# A nanobody against a calcineurin-like phosphoesterase: residue swaps at the interface

Target, calcineurin-like phosphoesterase domain-containing protein from the TACK group (possibly one domain of it): MVGLKVLALSDIHRSVYMVKKALEFAAANALEVVTCSGDFQSLEAIKVLSGFKGKVFAVPGNMDGGEELEALEEAGVSLHGKVAEHGGFLFAGAGALNFKWALQAVTSQLNNIEPNKFVFITHYPPKDSKVDVAFNLAHVGSSSVREFIESYRPAVCLCGHIHEARGVDWLGETLLVNPGPLARGYAAIVDVAKRQAELIEVGTLE

Starting binder, a nanobody (VHH) of 113 residues: DVQLQASGGGSVQAGGSLRLSCVASQNIFALALVGWYRQVPGSQRERVALIQFDYKDYAGSVEGRFTISRDNAKNSIYLQMNNLKPEDSAVYYCRAIGFNQYWGQGTQVTVSS

In silico complex, binder last:
Amino acid sequence: MVGLKVLALSDIHRSVYMVKKALEFAAANALEVVTCSGDFQSLEAIKVLSGFKGKVFAVPGNMDGGEELEALEEAGVSLHGKVAEHGGFLFAGAGALNFKWALQAVTSQLNNIEPNKFVFITHYPPKDSKVDVAFNLAHVGSSSVREFIESYRPAVCLCGHIHEARGVDWLGETLLVNPGPLARGYAAIVDVAKRQAELIEVGTLE
Amino acid sequence: DVQLQASGGGSVQAGGSLRLSCVASQNIFALALVGWYRQVPGSQRERVALIQFDYKDYAGSVEGRFTISRDNAKNSIYLQMNNLKPEDSAVYYCRAIGFNQYWGQGTQVTVSS
């Protein structure tokens, strides 16, 4: 199977500068797909991200509201509550705005999908993993995200939210990736077919 | 071709109520981000309310007074407008956003003192 590499982003927190750096990195490294697991908090950041010539898939985070949701949908990059095909893989997404309904919408679209043949993009990490550990060592992820992964077994889950839990883990055969906040220059390159991730930095803080 | 048809506008006194309807010619509202916008002559259209699935978002100026809802069986969305104020006077448009974007024809709402 031909590999599919994704530049995975999350937790933009208004940093238009770092979005520009991430897109420059994607172009320089011939990465055709960029994902964002939410917390944009900037309509300009969404506009810049949506201008990437390759494929963009994004979901809203918990700090995003109706304005960010509208901008993502208008730009045609929202995966919130949707399933889309690209590069021989399915991508499904459920962001933080009314997550339960978005997840149910995704589930209703996943007919006849073989486990381990799709990428799940969400904001909250699955509970009880290395990617949901807060500074106080508590596991603060989502039980619903964990249950979805256990039931539908995506190849990769791209999440965010818990900045200090930047990293990689496994839940069964699903690769979990929390790229860390792009606001601090953090991102990840994910090879979906190989279920491998490389944590990277795309620029210096400003 | 998908067409959106907005209706239900009219004239009311301040404090009154109106219910706007928007009917789609095809079943497009179930997964789309759908909303109501309004425009006063000389101004840009402004967002009034949005709905996607059961997520709803309102402009601050109408929160608590307006309610957006959807009836997928009738291919329709609604805007219940209560406690209307003169500043709510505008042409109201419905919109559906997905891969394609669709606008309805406007319906005039006029609120007198």

## The site and the starting contacts

Every structure and every outcome described here was computed; nothing was measured in an assay. Residues are numbered sequentially along each chain, not by an antibody scheme.

In the starting model, the nanobody lay across a helix of the target that carries Gly66, Leu69, Glu70, Glu73 and Glu74. Nearby were a loop with Leu97 and Asn98, and a second helix with Trp101, Ala105 and Gln109. The site therefore combined strong negative charge with greasy and aromatic patches. The binder's Arg95 (CDR3) formed salt bridges with the target's Glu70 and Glu74, while its Leu33 (CDR1) and Tyr55 (CDR2) covered Leu69. Each trial below altered the best design so far, called the parent.

## CDR2 beside Trp101, and the CDR1 core

Trial 1 paired two neighbouring CDR2 swaps, Phe53Val + Asp54Glu. The pair came out far behind in the prediction, and the parent stayed. Phe53 had rested against the target's Gly81, Ala102 and Ala105, and Asp54 had hydrogen-bonded to Trp101. The model gave no reliable placement for either new residue. Glutamate keeps the charge of aspartate but is longer, which may have suited that spot poorly; the pair cannot show which swap did the harm.

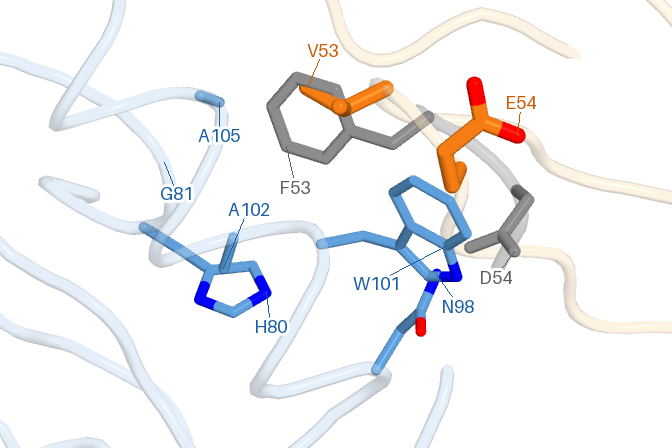
Phe53Val + Asp54Glu, with the old side chains in gray, the new ones in orange and the target's residues, including Trp101, Ala102 and Ala105, in blue. The close-ups each come from a single predicted structure, whose polar contacts are dashed; a bond that most other predictions lack is treated as absent in the text.

Trial 2 joined Leu31Tyr in CDR1 to Tyr55His in CDR2. This design also came out far behind in the prediction and was dropped. Leu31 had only grazed the target's Gln109. Tyr55 had done much more: its side chain hydrogen-bonded to the backbone of Gly66 and lay against Gly66, Leu69, Leu97 and Asn98. Histidine is smaller and lacks tyrosine's hydroxyl, a plausible reason for the loss, though Leu31Tyr may have contributed. The new contacts could not be modelled with confidence.

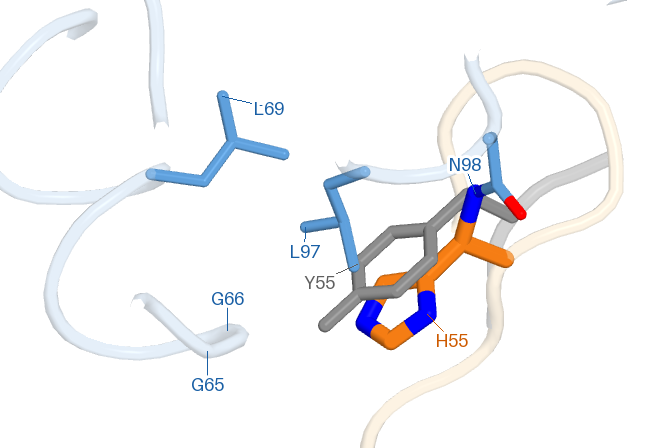
Tyr55His, shown with the target's Gly65, Gly66, Leu69, Leu97 and Asn98.

Trial 3 tested Leu33Phe alone, in CDR1. It came out behind in the prediction, by a plain margin, so leucine remained. Leu33 had sat against the target's Leu69, Glu70 and Glu73, at the centre of the helix contact. Phenylalanine is also greasy but bulkier, and may not have fitted the parent as it then stood. The variant's pose was too uncertain to check this.

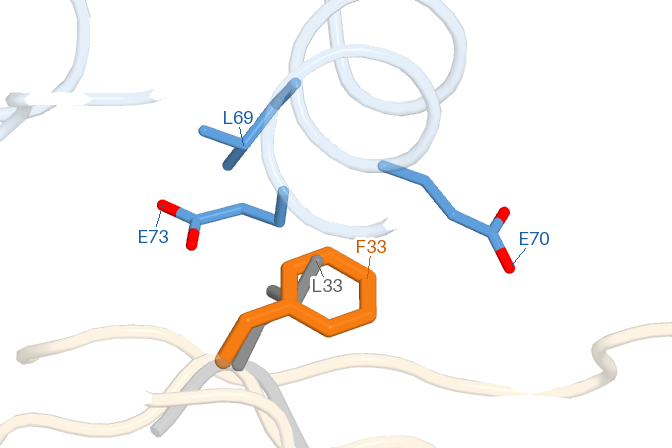
Leu33Phe, shown with the target's Leu69, Glu70 and Glu73.

## CDR3 over the acidic helix, and the tip of CDR1

Trial 4 moved to CDR3 with Ile97Asn. The design came out far behind in the prediction, and isoleucine was kept. Ile97 had lain against the target's Glu73 and Glu74, where a greasy side chain can cover the carbon portions of the two glutamates. Asparagine is polar and probably gave up that cover, although its own position was not confidently modelled.

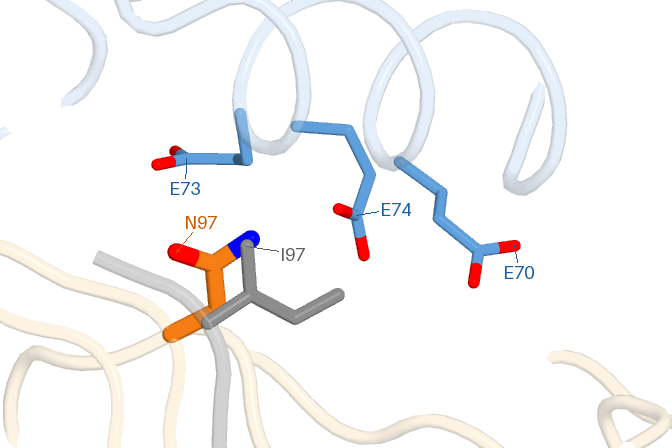
Ile97Asn, shown with the target's Glu70, Glu73 and Glu74.

Trial 5 made a very small change in CDR1, Ala30Gly. It came out ahead in the prediction and became the new parent. Neither alanine nor glycine had a steady contact with the target. The recorded gain lay elsewhere: the binder's framework residue Arg47 formed a salt bridge with the target's Glu67, a natural match of opposite charges. How a swap at position 30 brought this about is not clear from the contacts.

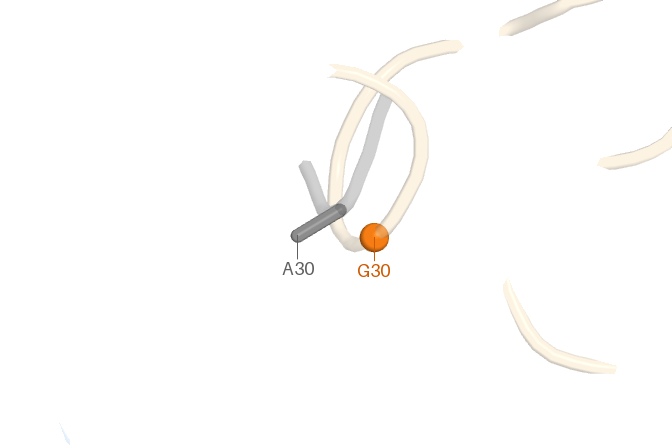
Ala30Gly, a position with no target residue close enough to be drawn.

## CDR2 between Gly66 and Trp101

Trial 6 combined Phe53Leu + Tyr55Thr + Ile97His. The triple came out far behind in the prediction and was rejected. In the parent, Phe53 lay against the target's Gly81, Trp101, Ala102 and Ala105; Tyr55 kept its bond to the Gly66 backbone and its broad packing; Ile97 touched Glu73. Threonine has a hydroxyl but no ring, and histidine is more polar than isoleucine, so contact was probably lost at both positions. No reliable pose emerged, and the three effects cannot be separated.

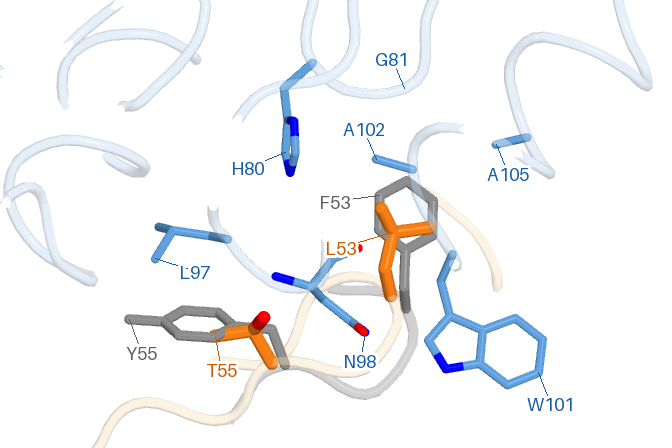
Phe53Leu and Tyr55Thr, laid onto the earlier design's pose, near the target's Leu97, Asn98, Trp101 and Ala105.

Trial 7 returned to position 53 with a single swap, Phe53Gly. This one came out ahead in the prediction and was carried forward. The broad contact made by phenylalanine vanished, leaving glycine just grazing the target's Asn98 and Trp101. Asp54 also lost its hydrogen bond to Trp101. In exchange, the binder's Gln52 formed a backbone hydrogen bond to Asn98 and settled against Trp101. Removing the bulky ring may have let the loop sit differently, with its neighbour taking over the Trp101 contact.

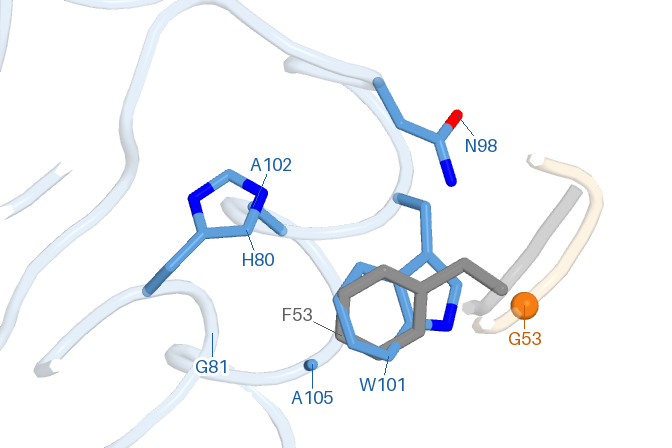
Phe53Gly, shown with the target's Asn98, Trp101, Ala102 and Ala105.

Trial 8 introduced Leu33Gly + Tyr55Ile. The design came out far behind in the prediction, leaving the parent unchanged. Leu33 still covered the target's Leu69, Glu70 and Glu73, and Tyr55 still spanned Gly66 to Asn98. Glycine offers no side chain for the first contact, and isoleucine offers neither ring nor hydroxyl for the second. Either loss could have hurt; the trial does not say which mattered more.

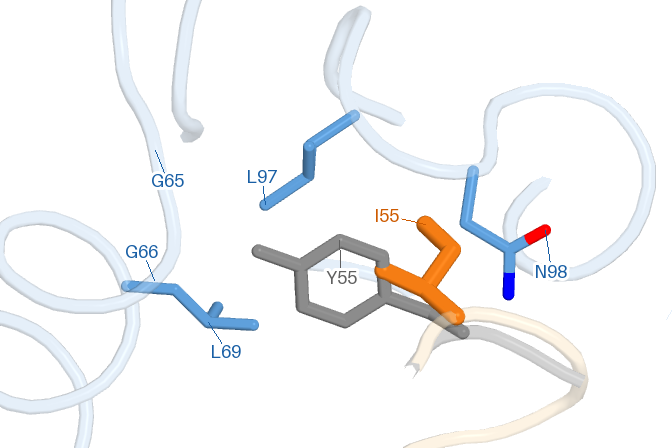
Tyr55Ile, laid onto the earlier design's pose, near the target's Gly66, Leu69, Leu97 and Asn98.

## Positions 30, 33, 55 and 57 around the helix

Trial 9 made three swaps, Gly30Leu + Leu33Ile + Tyr55Trp. Together they came out far behind in the prediction, and none was kept. Gly30 had merely brushed the target's Trp101, while Leu33 and Tyr55 held the same helix and loop contacts as before. Tryptophan keeps an aromatic ring but is larger and has no hydroxyl, so it may not have replaced tyrosine well. The blame cannot be assigned within the triple, and no trustworthy pose was available.

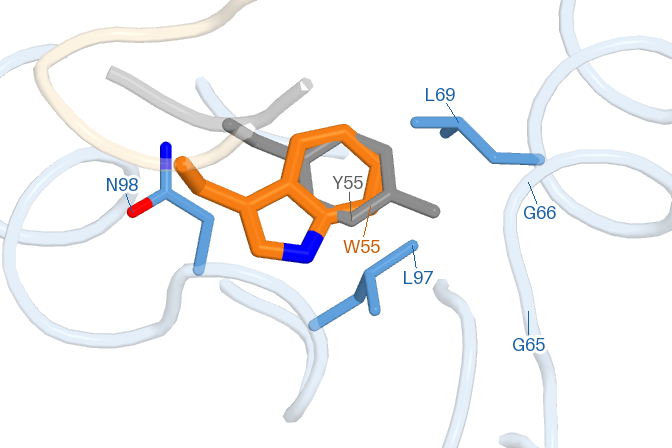
Tyr55Trp, shown with the target's Gly65, Gly66, Leu69, Leu97 and Asn98.

Trial 10 brought back Leu33Phe, now alongside Asp57Glu in CDR2. The pair came out ahead in the prediction and became the parent. Phe33 covered the same target residues as leucine had: Leu69, Glu70 and Glu73. Asp57 had only lain against Gly66, whereas the side chain of Glu57 hydrogen-bonded to that residue's backbone, perhaps helped by its extra length. Tyr55 gave up its own bond to Gly66 and its contacts with Gly66 and Leu69, Asp54 gained a hydrogen bond to Asn98, and Arg47 lay against Glu70. Leu33Phe had lost alone on an earlier parent, so its success here may depend on Asp57Glu, on the swaps accepted in between, or on both.

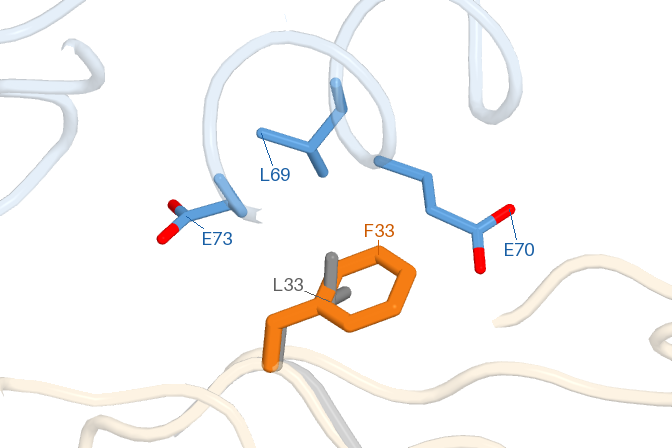
Leu33Phe, shown with the target's Leu69, Glu70 and Glu73.

## The CDR1 edge and the Trp101 side

Trial 11 placed a charge at the edge of CDR1 with Leu31Glu. It came out behind in the prediction, plainly though not drastically, and leucine stayed. Leu31 had been lying against the target's Gln109; glutamate held no steady contact at all. A charged side chain is costly to bury and probably suited this edge less well than a greasy one.

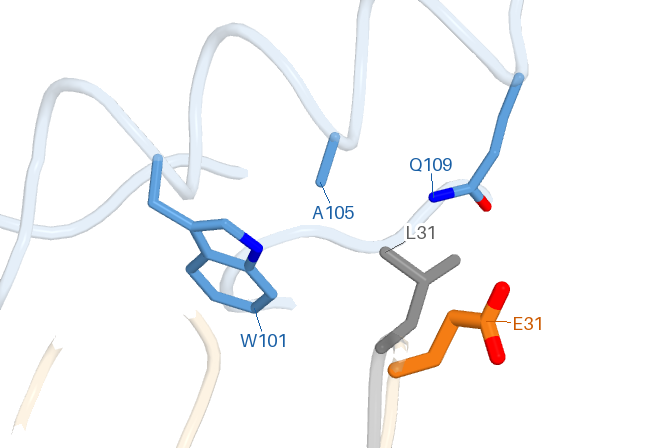
Leu31Glu, shown with the target's Trp101, Ala105 and Gln109.

Trial 12 spread three swaps over three loops: Ala32Ser + Gln52Leu + Ile97Leu. The combination came out ahead in the prediction and was adopted. Position 32 had no steady target contact before or after. Gln52 gave up a hydrogen bond to Glu73, but Leu52 stayed against Trp101 and made a backbone hydrogen bond to Asn98. Leu97 touched Glu74 as well as Glu73, consistent with a greasy side chain suiting that place. Elsewhere, Gly30 and Gly98 made backbone hydrogen bonds to the target's Trp101 and Lys82, and Phe99 lay against Lys82, while Phe33 lost Glu73. The gain belongs to the set, not to any one swap.

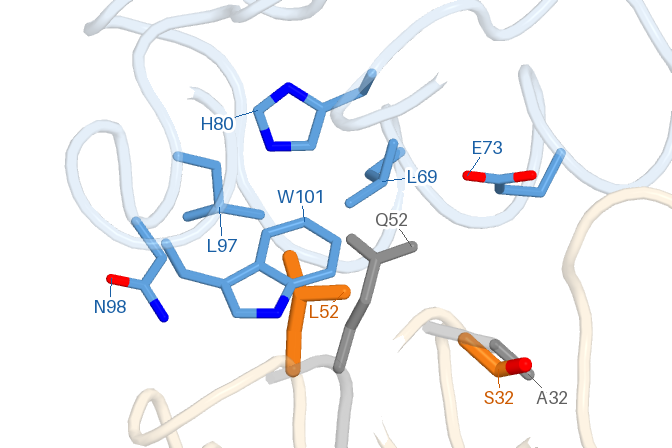
Gln52Leu and Ala32Ser, shown with the target's Leu69, Glu73, Asn98 and Trp101.

## Position 52 and two residues without target contacts

Trial 13 stripped the side chain from position 52 with Leu52Gly. The design came out far behind in the prediction, and leucine was retained. Leu52 had lain against the target's Trp101, a contact that glycine has no side chain to make. Whether the backbone bond to Asn98 survived is unknown, because the pose was not dependable.

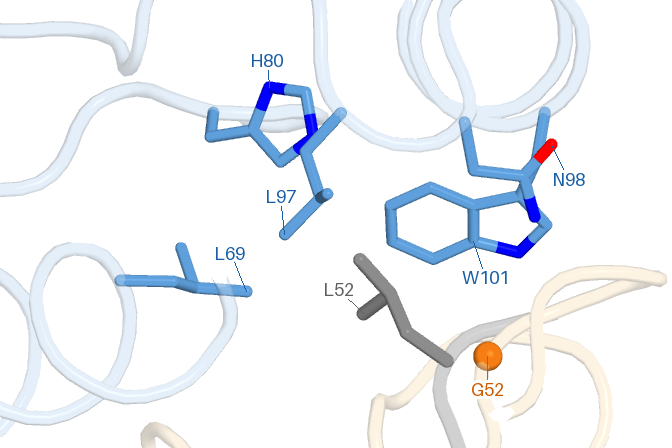
Leu52Gly, shown with the target's Leu69, Leu97, Asn98 and Trp101.

Trial 14 tried Ser32Lys in CDR1. It came out far behind in the prediction, so serine stayed. Neither residue had a steady contact with the target, yet the backbone hydrogen bond from the binder's Gly98 to Lys82 disappeared. A long, charged side chain may have disturbed the loops from within the binder, but the contacts alone do not account for so large a drop.

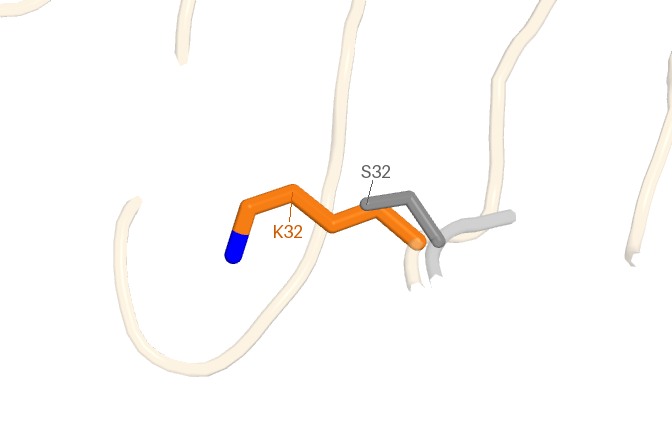
Ser32Lys, a position with no target residue close enough to be drawn.

Trial 15 changed CDR3 with Asn100Gly. It came out ahead in the prediction and replaced the parent. Position 100 had no steady target contact with either residue. The one recorded gain was at Phe33, which now also lay against the target's Gly66. Glycine's small size may have eased the packing of the loops, but the contacts offer only thin support for that.

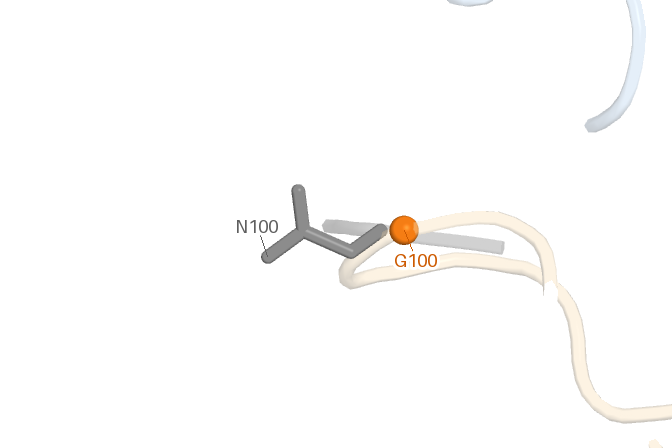
Asn100Gly, a position with no target residue close enough to be drawn.

## The final complex

The design from trial 15 was the best overall, predicted far ahead of the start. It carried Ala30Gly, Ala32Ser, Leu33Phe, Gln52Leu, Phe53Gly, Asp57Glu, Ile97Leu and Asn100Gly, and its interface was modelled with confidence.

Final binder: DVQLQASGGGSVQAGGSLRLSCVASQNIFGLSFVGWYRQVPGSQRERVALILGDYKEYAGSVEGRFTISRDNAKNSIYLQMNNLKPEDSAVYYCRALGFGQYWGQGTQVTVSS

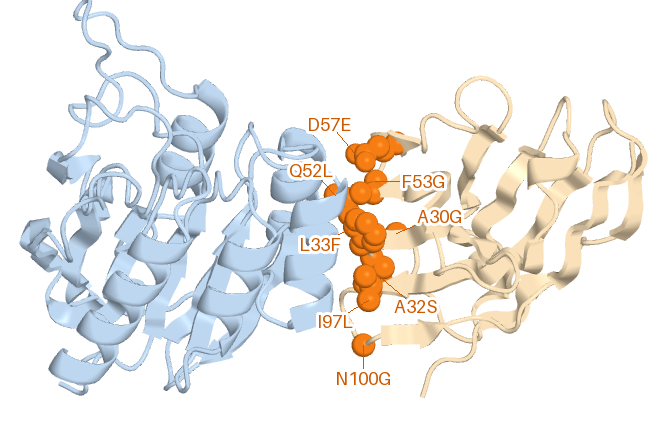
The whole final complex, with the target in pale blue, the binder in pale orange and the side chains that differ from the start as orange spheres.

## What this target wants from a binder

The predictions favored a binder that answers the acidic helix with positive charge and covers its greasy parts. In the final model, Arg95 formed salt bridges with the target's Glu70 and Glu74, and Arg47 formed one with Glu70. Neither arginine was ever swapped, so their importance is inferred from contacts alone.

Position 33 called for a sizeable greasy side chain. Phenylalanine served in the later designs but not in the first, and glycine and isoleucine failed only in company. At position 97, isoleucine and leucine appeared in successful designs; asparagine failed alone and histidine failed within a triple. Position 52 needed a side chain to set against Trp101: leucine worked there, while glycine did not.

Tyrosine was the safest choice at position 55. Histidine, threonine, isoleucine and tryptophan all accompanied losses, though never alone. Its bond to Gly66 was not indispensable, since Glu57 made one in the later designs. At position 53, glycine did better than phenylalanine, while valine and leucine appeared only in losing combinations.

The predictions advised against a charge at position 31 and against lysine at position 32, even though the latter touched nothing on the target. Small residues did well at positions 30 and 100, also without side-chain contacts there. Residues that never meet the target can still matter, and a swap that fails in one parent may deserve another test after its surroundings change.